Editing a nanobody against a Kiloniella response regulator

The target is a response regulator from Kiloniella, possibly just one domain of it: MADILLAEDDDNLRYYLCRALERAGHNVISASNGQEAEETLSFHRFDLVLTDVVMPEKGGLELARIARYHQPEIKIMFITGFSGILMEEKDPSFKSDIVLSKPFHLRDLIDEVNKVVL

The starting binder is a nanobody, numbered sequentially along its chain: EVQLVESGGGLVQPGGSLRLSCAASGRLSNVLFMGWFRQAPGKGRELVASIRVSVGRTYYPDSVEGRFTISRDNAKRMVYLQMNSLRAEDTAVYYCAALLRLASGKLKSYWGQGTQVTVSS

The two are predicted to dock like this:
């Protein structure tokens, strides 16, 4: 069981991911954009940030930097349909982060989350 | 609209104790977190205690762990911060804050006006 911050701007995907992670036994707080996610991080400690790379207000890369500022050991997992954005990123702190490409099977997401937080 | 009003600040000697109170009013549905933050002059605002309302899980940064305790009285719509073993570096304006999920699905934070705590010999 882990405390997960889920940042995803697609309402349907956010709902399905939140439900799936909760059924897997995790506690999830969801945010619909990077600014909401950043504000949530200021209130509490999380085990994992699961974030889309492209979002309104603040993108997932900026969110990951903010999360690590608050919690240097926090786990980061990216969801992206455009992995090229991550390949072009020069900041080496993102090289060890887990990336899950869209489209993905929900089972693969859950398995990867469990590997990271358990 | 949510309103938060802090009270209980004041002047206290090092090693002393204070209990801050936060009265909450307005439409308090779907509160995710309640918390206390502080801001010393010339410094950024920092979290000192929070509680995840749904499960009652608390969090404290290392700087106050073991000295500060957040608590709630749901019937009175009150949030408290018990501060023990106070130090000069705890001197700051303390703010009560809440993070809610609105009916629209958006997250919104609400903040009190702050109450001054001064720790001085």

The site on the target comprises helical residues Glu36, Glu39, Thr40, Ser42 and Phe43, strand residues Asp3, Asn27, Ile29, Ser30 and Ala31, and loop residues Met1, Ser32, Asn33, His44, Arg45 and Phe46. All structures and effects here come from computer predictions, and none is measured. Each step edits the reference, the best binder so far.

Problem: What does S109A do in the binder's CDR3?

Solution: It scores below the starting design, which remains the reference. Ser109 hydrogen-bonds to target Glu39 and packs against Phe43. Alanine touches both but has no hydroxyl, so the lost bond is the likely cost.

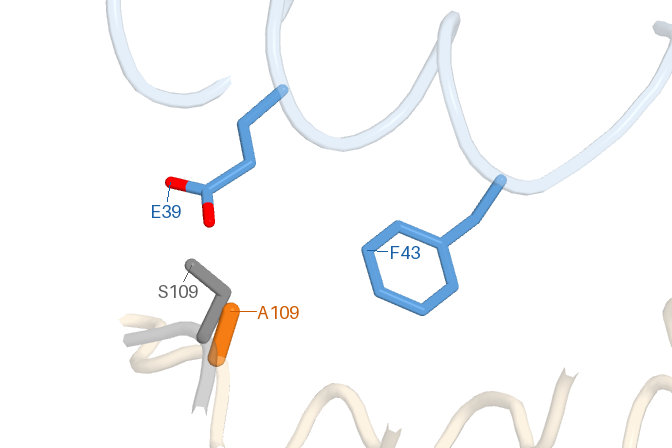
S109A beside target Glu39 and Phe43, with the old side chain gray, the new one orange and target residues blue. Dashes in these pictures mark polar contacts in a single prediction; the text counts only contacts that most of the models share.

Problem: How does S50L, in CDR2, fare?

Solution: It is predicted to be very harmful and is dropped. Ser50 hydrogen-bonds to target His44 and the backbone of Phe43. Leucine's side chain can make neither bond, and the binder no longer has a reliable modelled placement.

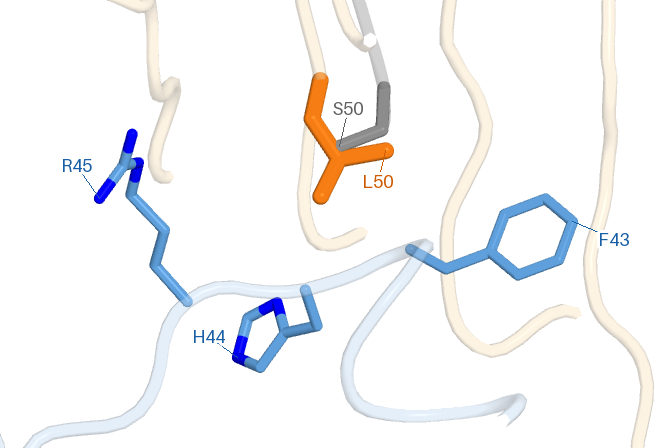
S50L with target Phe43, His44 and Arg45.

Problem: What follows from F33I in CDR1?

Solution: The modelled interface improves, making this the new reference. Phe33 lies against target Ile29, Phe43 and His44; isoleucine keeps the first two, while binder Arg57 gains packing on target Asp3. A smaller hydrophobic side chain may let the surfaces settle together better.

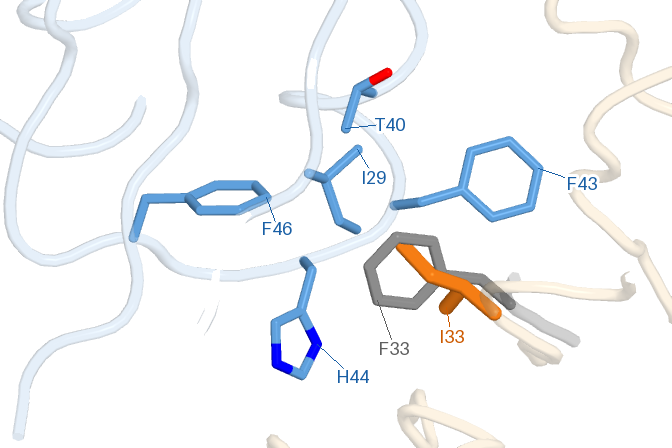
F33I with target Ile29, Thr40, Phe43, His44 and Phe46.

Problem: Does L99I in CDR3 matter?

Solution: It scores level with the reference and is not kept. Both isomers pack against target Glu39, Thr40 and Phe43. Nearby, binder Lys106 gains a hydrogen bond to target Ser32, and binder Leu107 picks up target Ala31 but loses its backbone bond to Glu36, changes that may cancel.

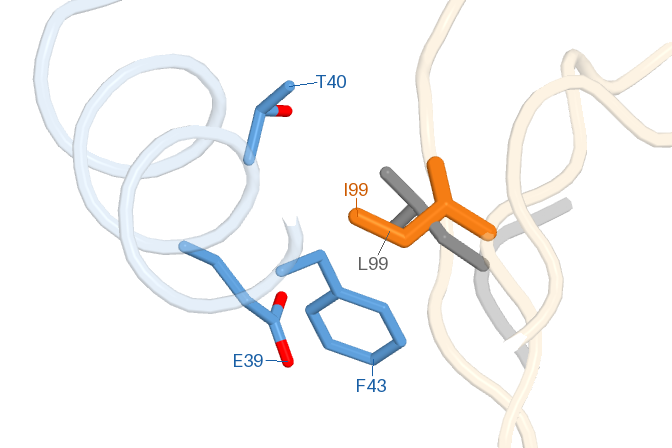
L99I with target Glu39, Thr40 and Phe43.

Problem: What is the effect of L107K, also in CDR3?

Solution: It is predicted to weaken binding greatly, so leucine stays. Leu107 packs against target Glu36 and hydrogen-bonds to it through its own backbone. Lysine might seem a natural partner for glutamate, yet the model cannot place this variant with confidence. Leucine's nonpolar packing may be what holds the loop in position.

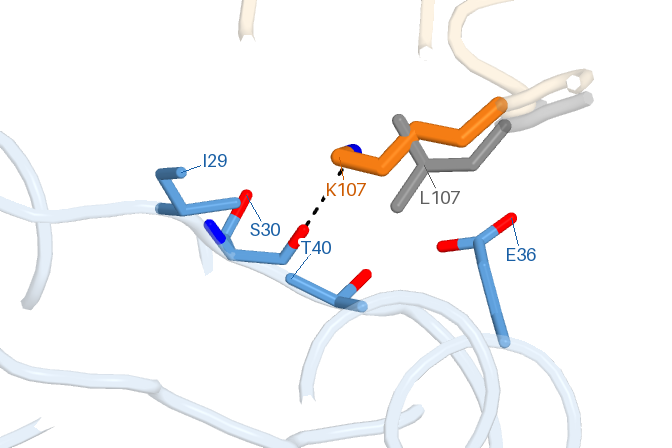
L107K with target Ile29, Ser30, Glu36 and Thr40.

Problem: How do Y59L in CDR2 and A97W in CDR3 fare together?

Solution: The pair scores far below the reference and is discarded. Tyr59 rests on target Arg45 and Ala97 on target Phe43, whereas the variant has no dependable pose. Tryptophan could crowd Phe43, or the ring at 59 could be missed; this step cannot separate the two.

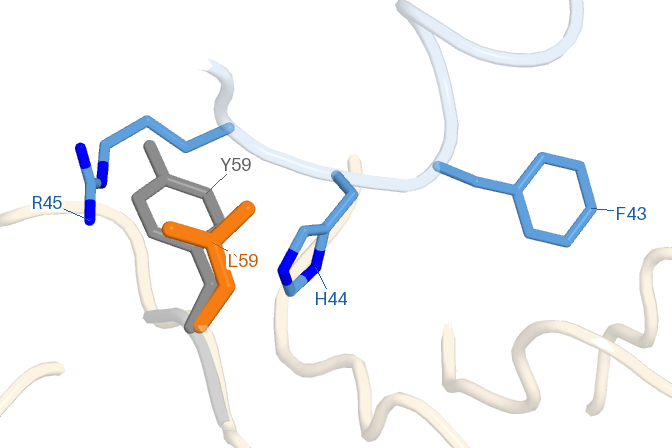
Y59L, overlaid on the reference pose, with target Phe43, His44 and Arg45.

Problem: What about S50A, a smaller side chain in CDR2?

Solution: The modelled interface deteriorates sharply, and serine stays. Alanine should fit wherever serine does, yet the binder's placement becomes uncertain. This points to the hydroxyl's bonds with target His44 and the Phe43 backbone, beyond size alone.

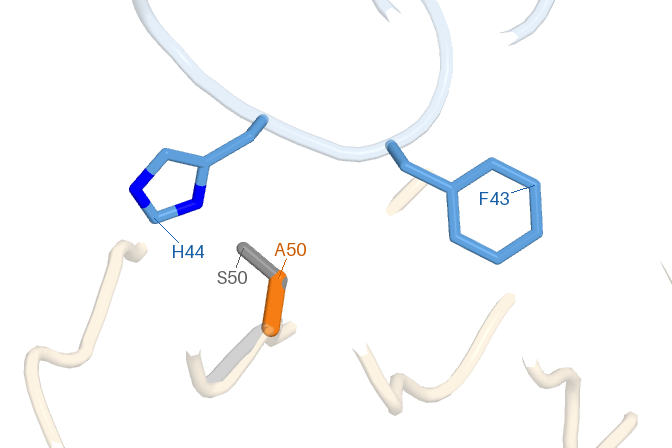
S50A, overlaid on the reference pose, with target Phe43 and His44.

Problem: What does V55S do in CDR2?

Solution: It is predicted to be harmless but no help, and is left behind. Valine and serine both only graze target Asn27, so polarity probably counts for little here.

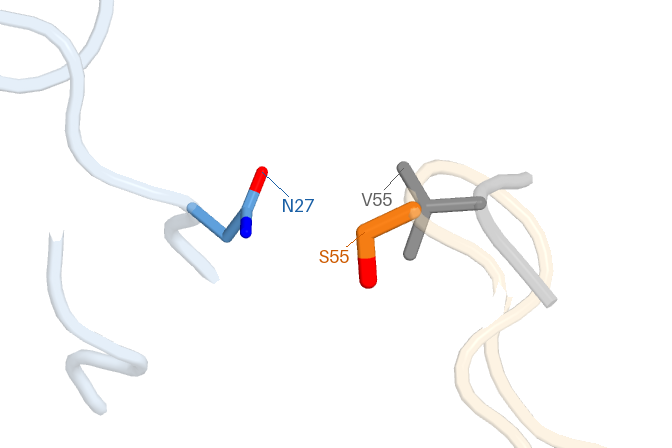
V55S with target Asn27.

Problem: How does L99Y in CDR3 compare?

Solution: It scores about the same, leaving the reference unchanged. Tyrosine keeps leucine's packing on target Glu39, Thr40 and Phe43, and adds hydrogen bonds to Thr40 and the backbones of Glu36 and Thr40. These may merely repay the cost of taking polar groups out of water.

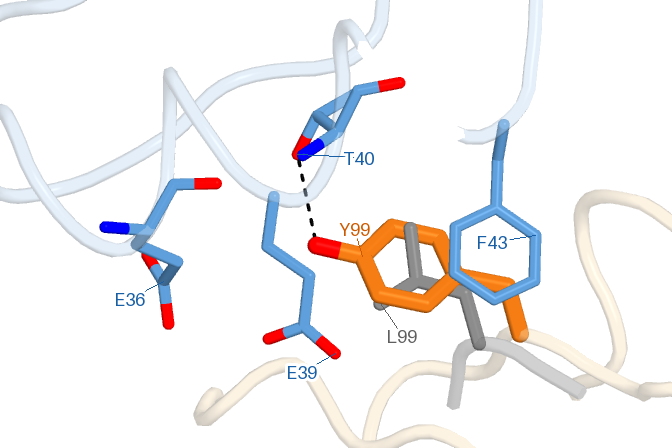
L99Y with target Glu36, Glu39, Thr40 and Phe43.

Problem: What happens with Y59F in CDR2?

Solution: The modelled interface is no better or worse, and tyrosine stays. Either ring lies against target Arg45, suggesting that the hydroxyl is dispensable.

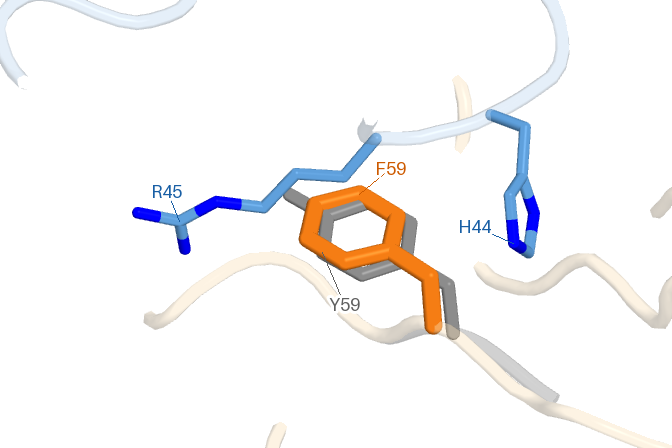
Y59F with target His44 and Arg45.

Problem: What do R101S and K106H do together in CDR3?

Solution: They are predicted to be helpful, and both enter the reference. Arg101's hydrogen bonds to target Ser30 disappear, with serine making no lasting contact. Where Lys106 only brushes target Ser32 and Glu36, histidine hydrogen-bonds to both and packs on Glu36. Binder Leu107 also reaches target Ala31. The loop seems better seated, though neither edit can be credited alone.

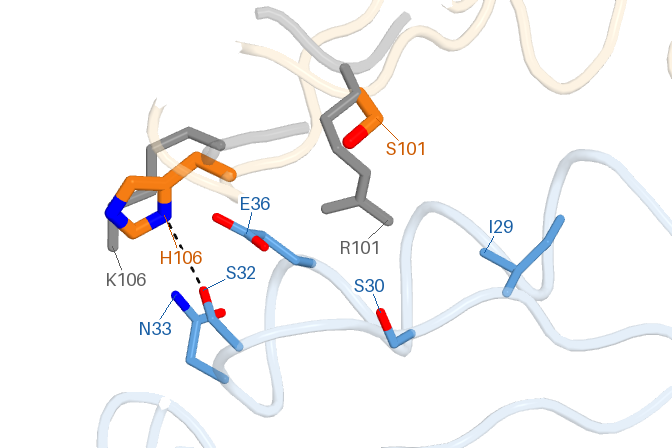
R101S and K106H with target Ile29, Ser30, Ser32, Asn33 and Glu36.

Problem: How does S50W in CDR2 fare?

Solution: It scores far below the reference and is rejected. Serine's bonds to target Phe43 and His44 give way to a complex the model cannot settle. Like leucine and alanine, tryptophan lacks the hydroxyl, the likely common cause, and its bulk may add crowding.

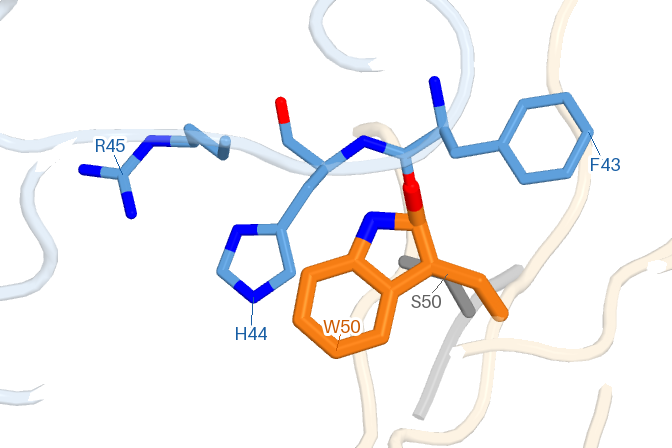
S50W with target Phe43, His44 and Arg45.

Problem: Does I33L in CDR1 change anything?

Solution: It is predicted to be neutral, so isoleucine remains. In this comparison both side chains touch target Ile29, Phe43 and His44. The patch appears indifferent to where the chain branches.

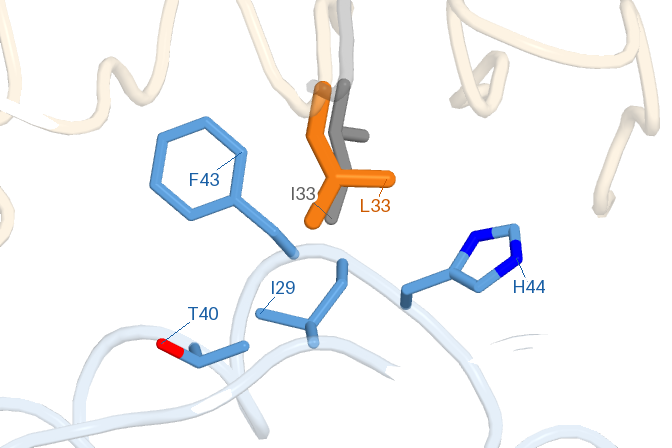
I33L with target Ile29, Thr40, Phe43 and His44.

Problem: What comes of R52L in CDR2?

Solution: It is predicted to strengthen binding and joins the reference. Arg52, initially salt-bridged to target Asp3, by now hydrogen-bonds to the target's Val28 backbone and packs on Ile29. Leucine instead packs against target Asp3 and His44, and binder Ser54 gains a hydrogen bond to target Asn27. The shorter side chain may let CDR2 sit closer, with binder Arg57 still supplying a charge for Asp3.

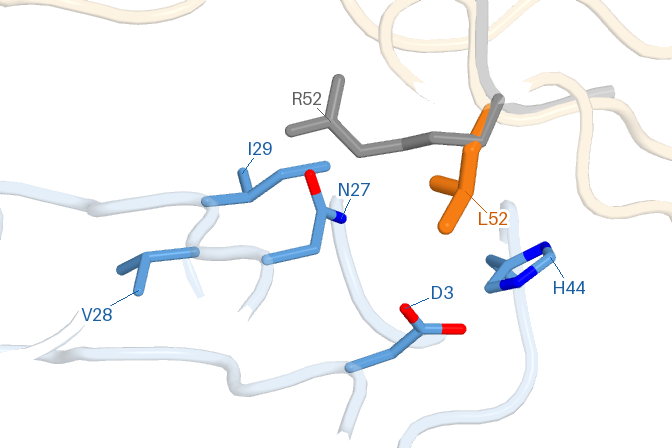
R52L with target Asp3, Asn27, Val28, Ile29 and His44.

Problem: How does L99I fare in the present CDR3?

Solution: Again it scores level and is not adopted. Leucine now packs on target Thr40 and Phe43, isoleucine on Phe43 alone. Every residue tried here touches Phe43, which may be the contact that matters.

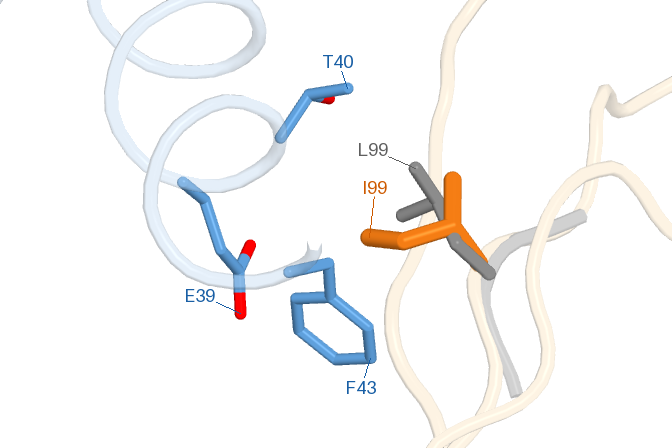
L99I with target Glu39, Thr40 and Phe43.

Problem: What do V55Y in CDR2 and H106P in CDR3 do together?

Solution: The pair is predicted to make little difference and is not kept. Val55 packs on target Asn27; tyrosine also packs on target Glu22 and Val28, hydrogen-bonding to Glu22 and the Val28 backbone. Proline loses histidine's bonds to target Ser32 and Glu36 and only skims Glu36. Binder Leu52 shifts from target Asp3 to Ile29, and binder Ser54 loses its bond to Asn27. Gains and losses may offset each other.

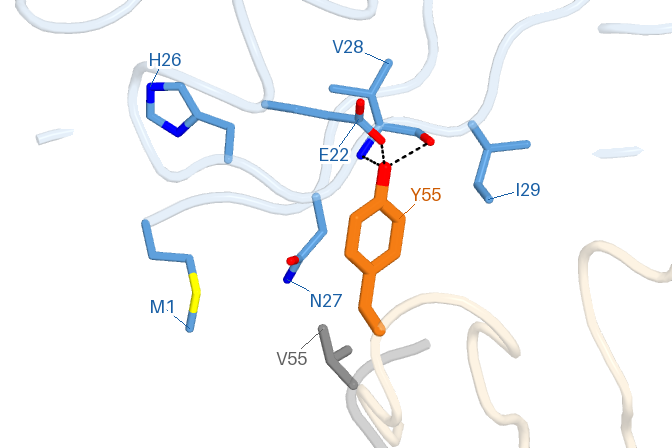
V55Y with target Met1, Glu22, His26, Asn27, Val28 and Ile29.

Problem: What about N30G in CDR1 with T58L in CDR2?

Solution: They score much like the reference, which stands. Neither residue at binder position 30 holds a steady contact, and both at 58 scarcely reach target His44. Binder Leu52 gains packing on target Ile29, but the edited positions seem peripheral.

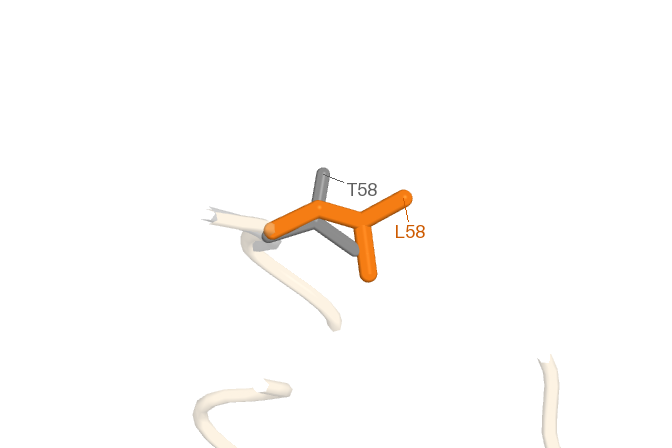
T58L, with no target residue near enough to draw.

The best design carries F33I, R52L, R101S and K106H, scores far above the start and has a confidently predicted interface: EVQLVESGGGLVQPGGSLRLSCAASGRLSNVLIMGWFRQAPGKGRELVASILVSVGRTYYPDSVEGRFTISRDNAKRMVYLQMNSLRAEDTAVYYCAALLSLASGHLKSYWGQGTQVTVSS

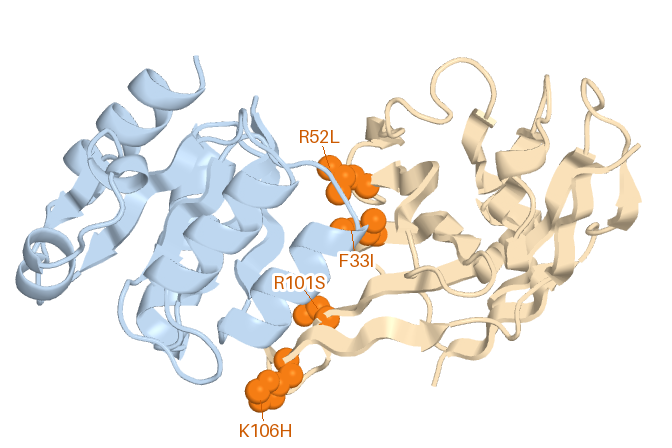
The final complex, with the target pale blue, the binder pale orange and the changed side chains as orange spheres.

The predictions favor a largely hydrophobic cradle around target Phe43, formed by binder Ile33, Ala97 and Leu99 with the untested framework residues Phe37, Leu47 and Trp111. Position 33 does better with isoleucine or leucine than phenylalanine, while 99 accepts leucine, isoleucine or tyrosine. Beside this cradle they favor serine at 50, bonding to target His44 and the Phe43 backbone, and at 109, bonding to target Glu39.

Farther out, they favor leucine over arginine at binder position 52, and Leu107 against target Glu36, with His106 and Ser101 supported only as a pair. Either tested aromatic ring at 59 suits target Arg45, and binder Arg57 pairs with target Asp3 but is untested. Binder positions 30, 55 and 58 appear tolerant. The edits to avoid are those that remove the hydroxyl at 50 or 109, put lysine at 107, or combine Leu59 with Trp97.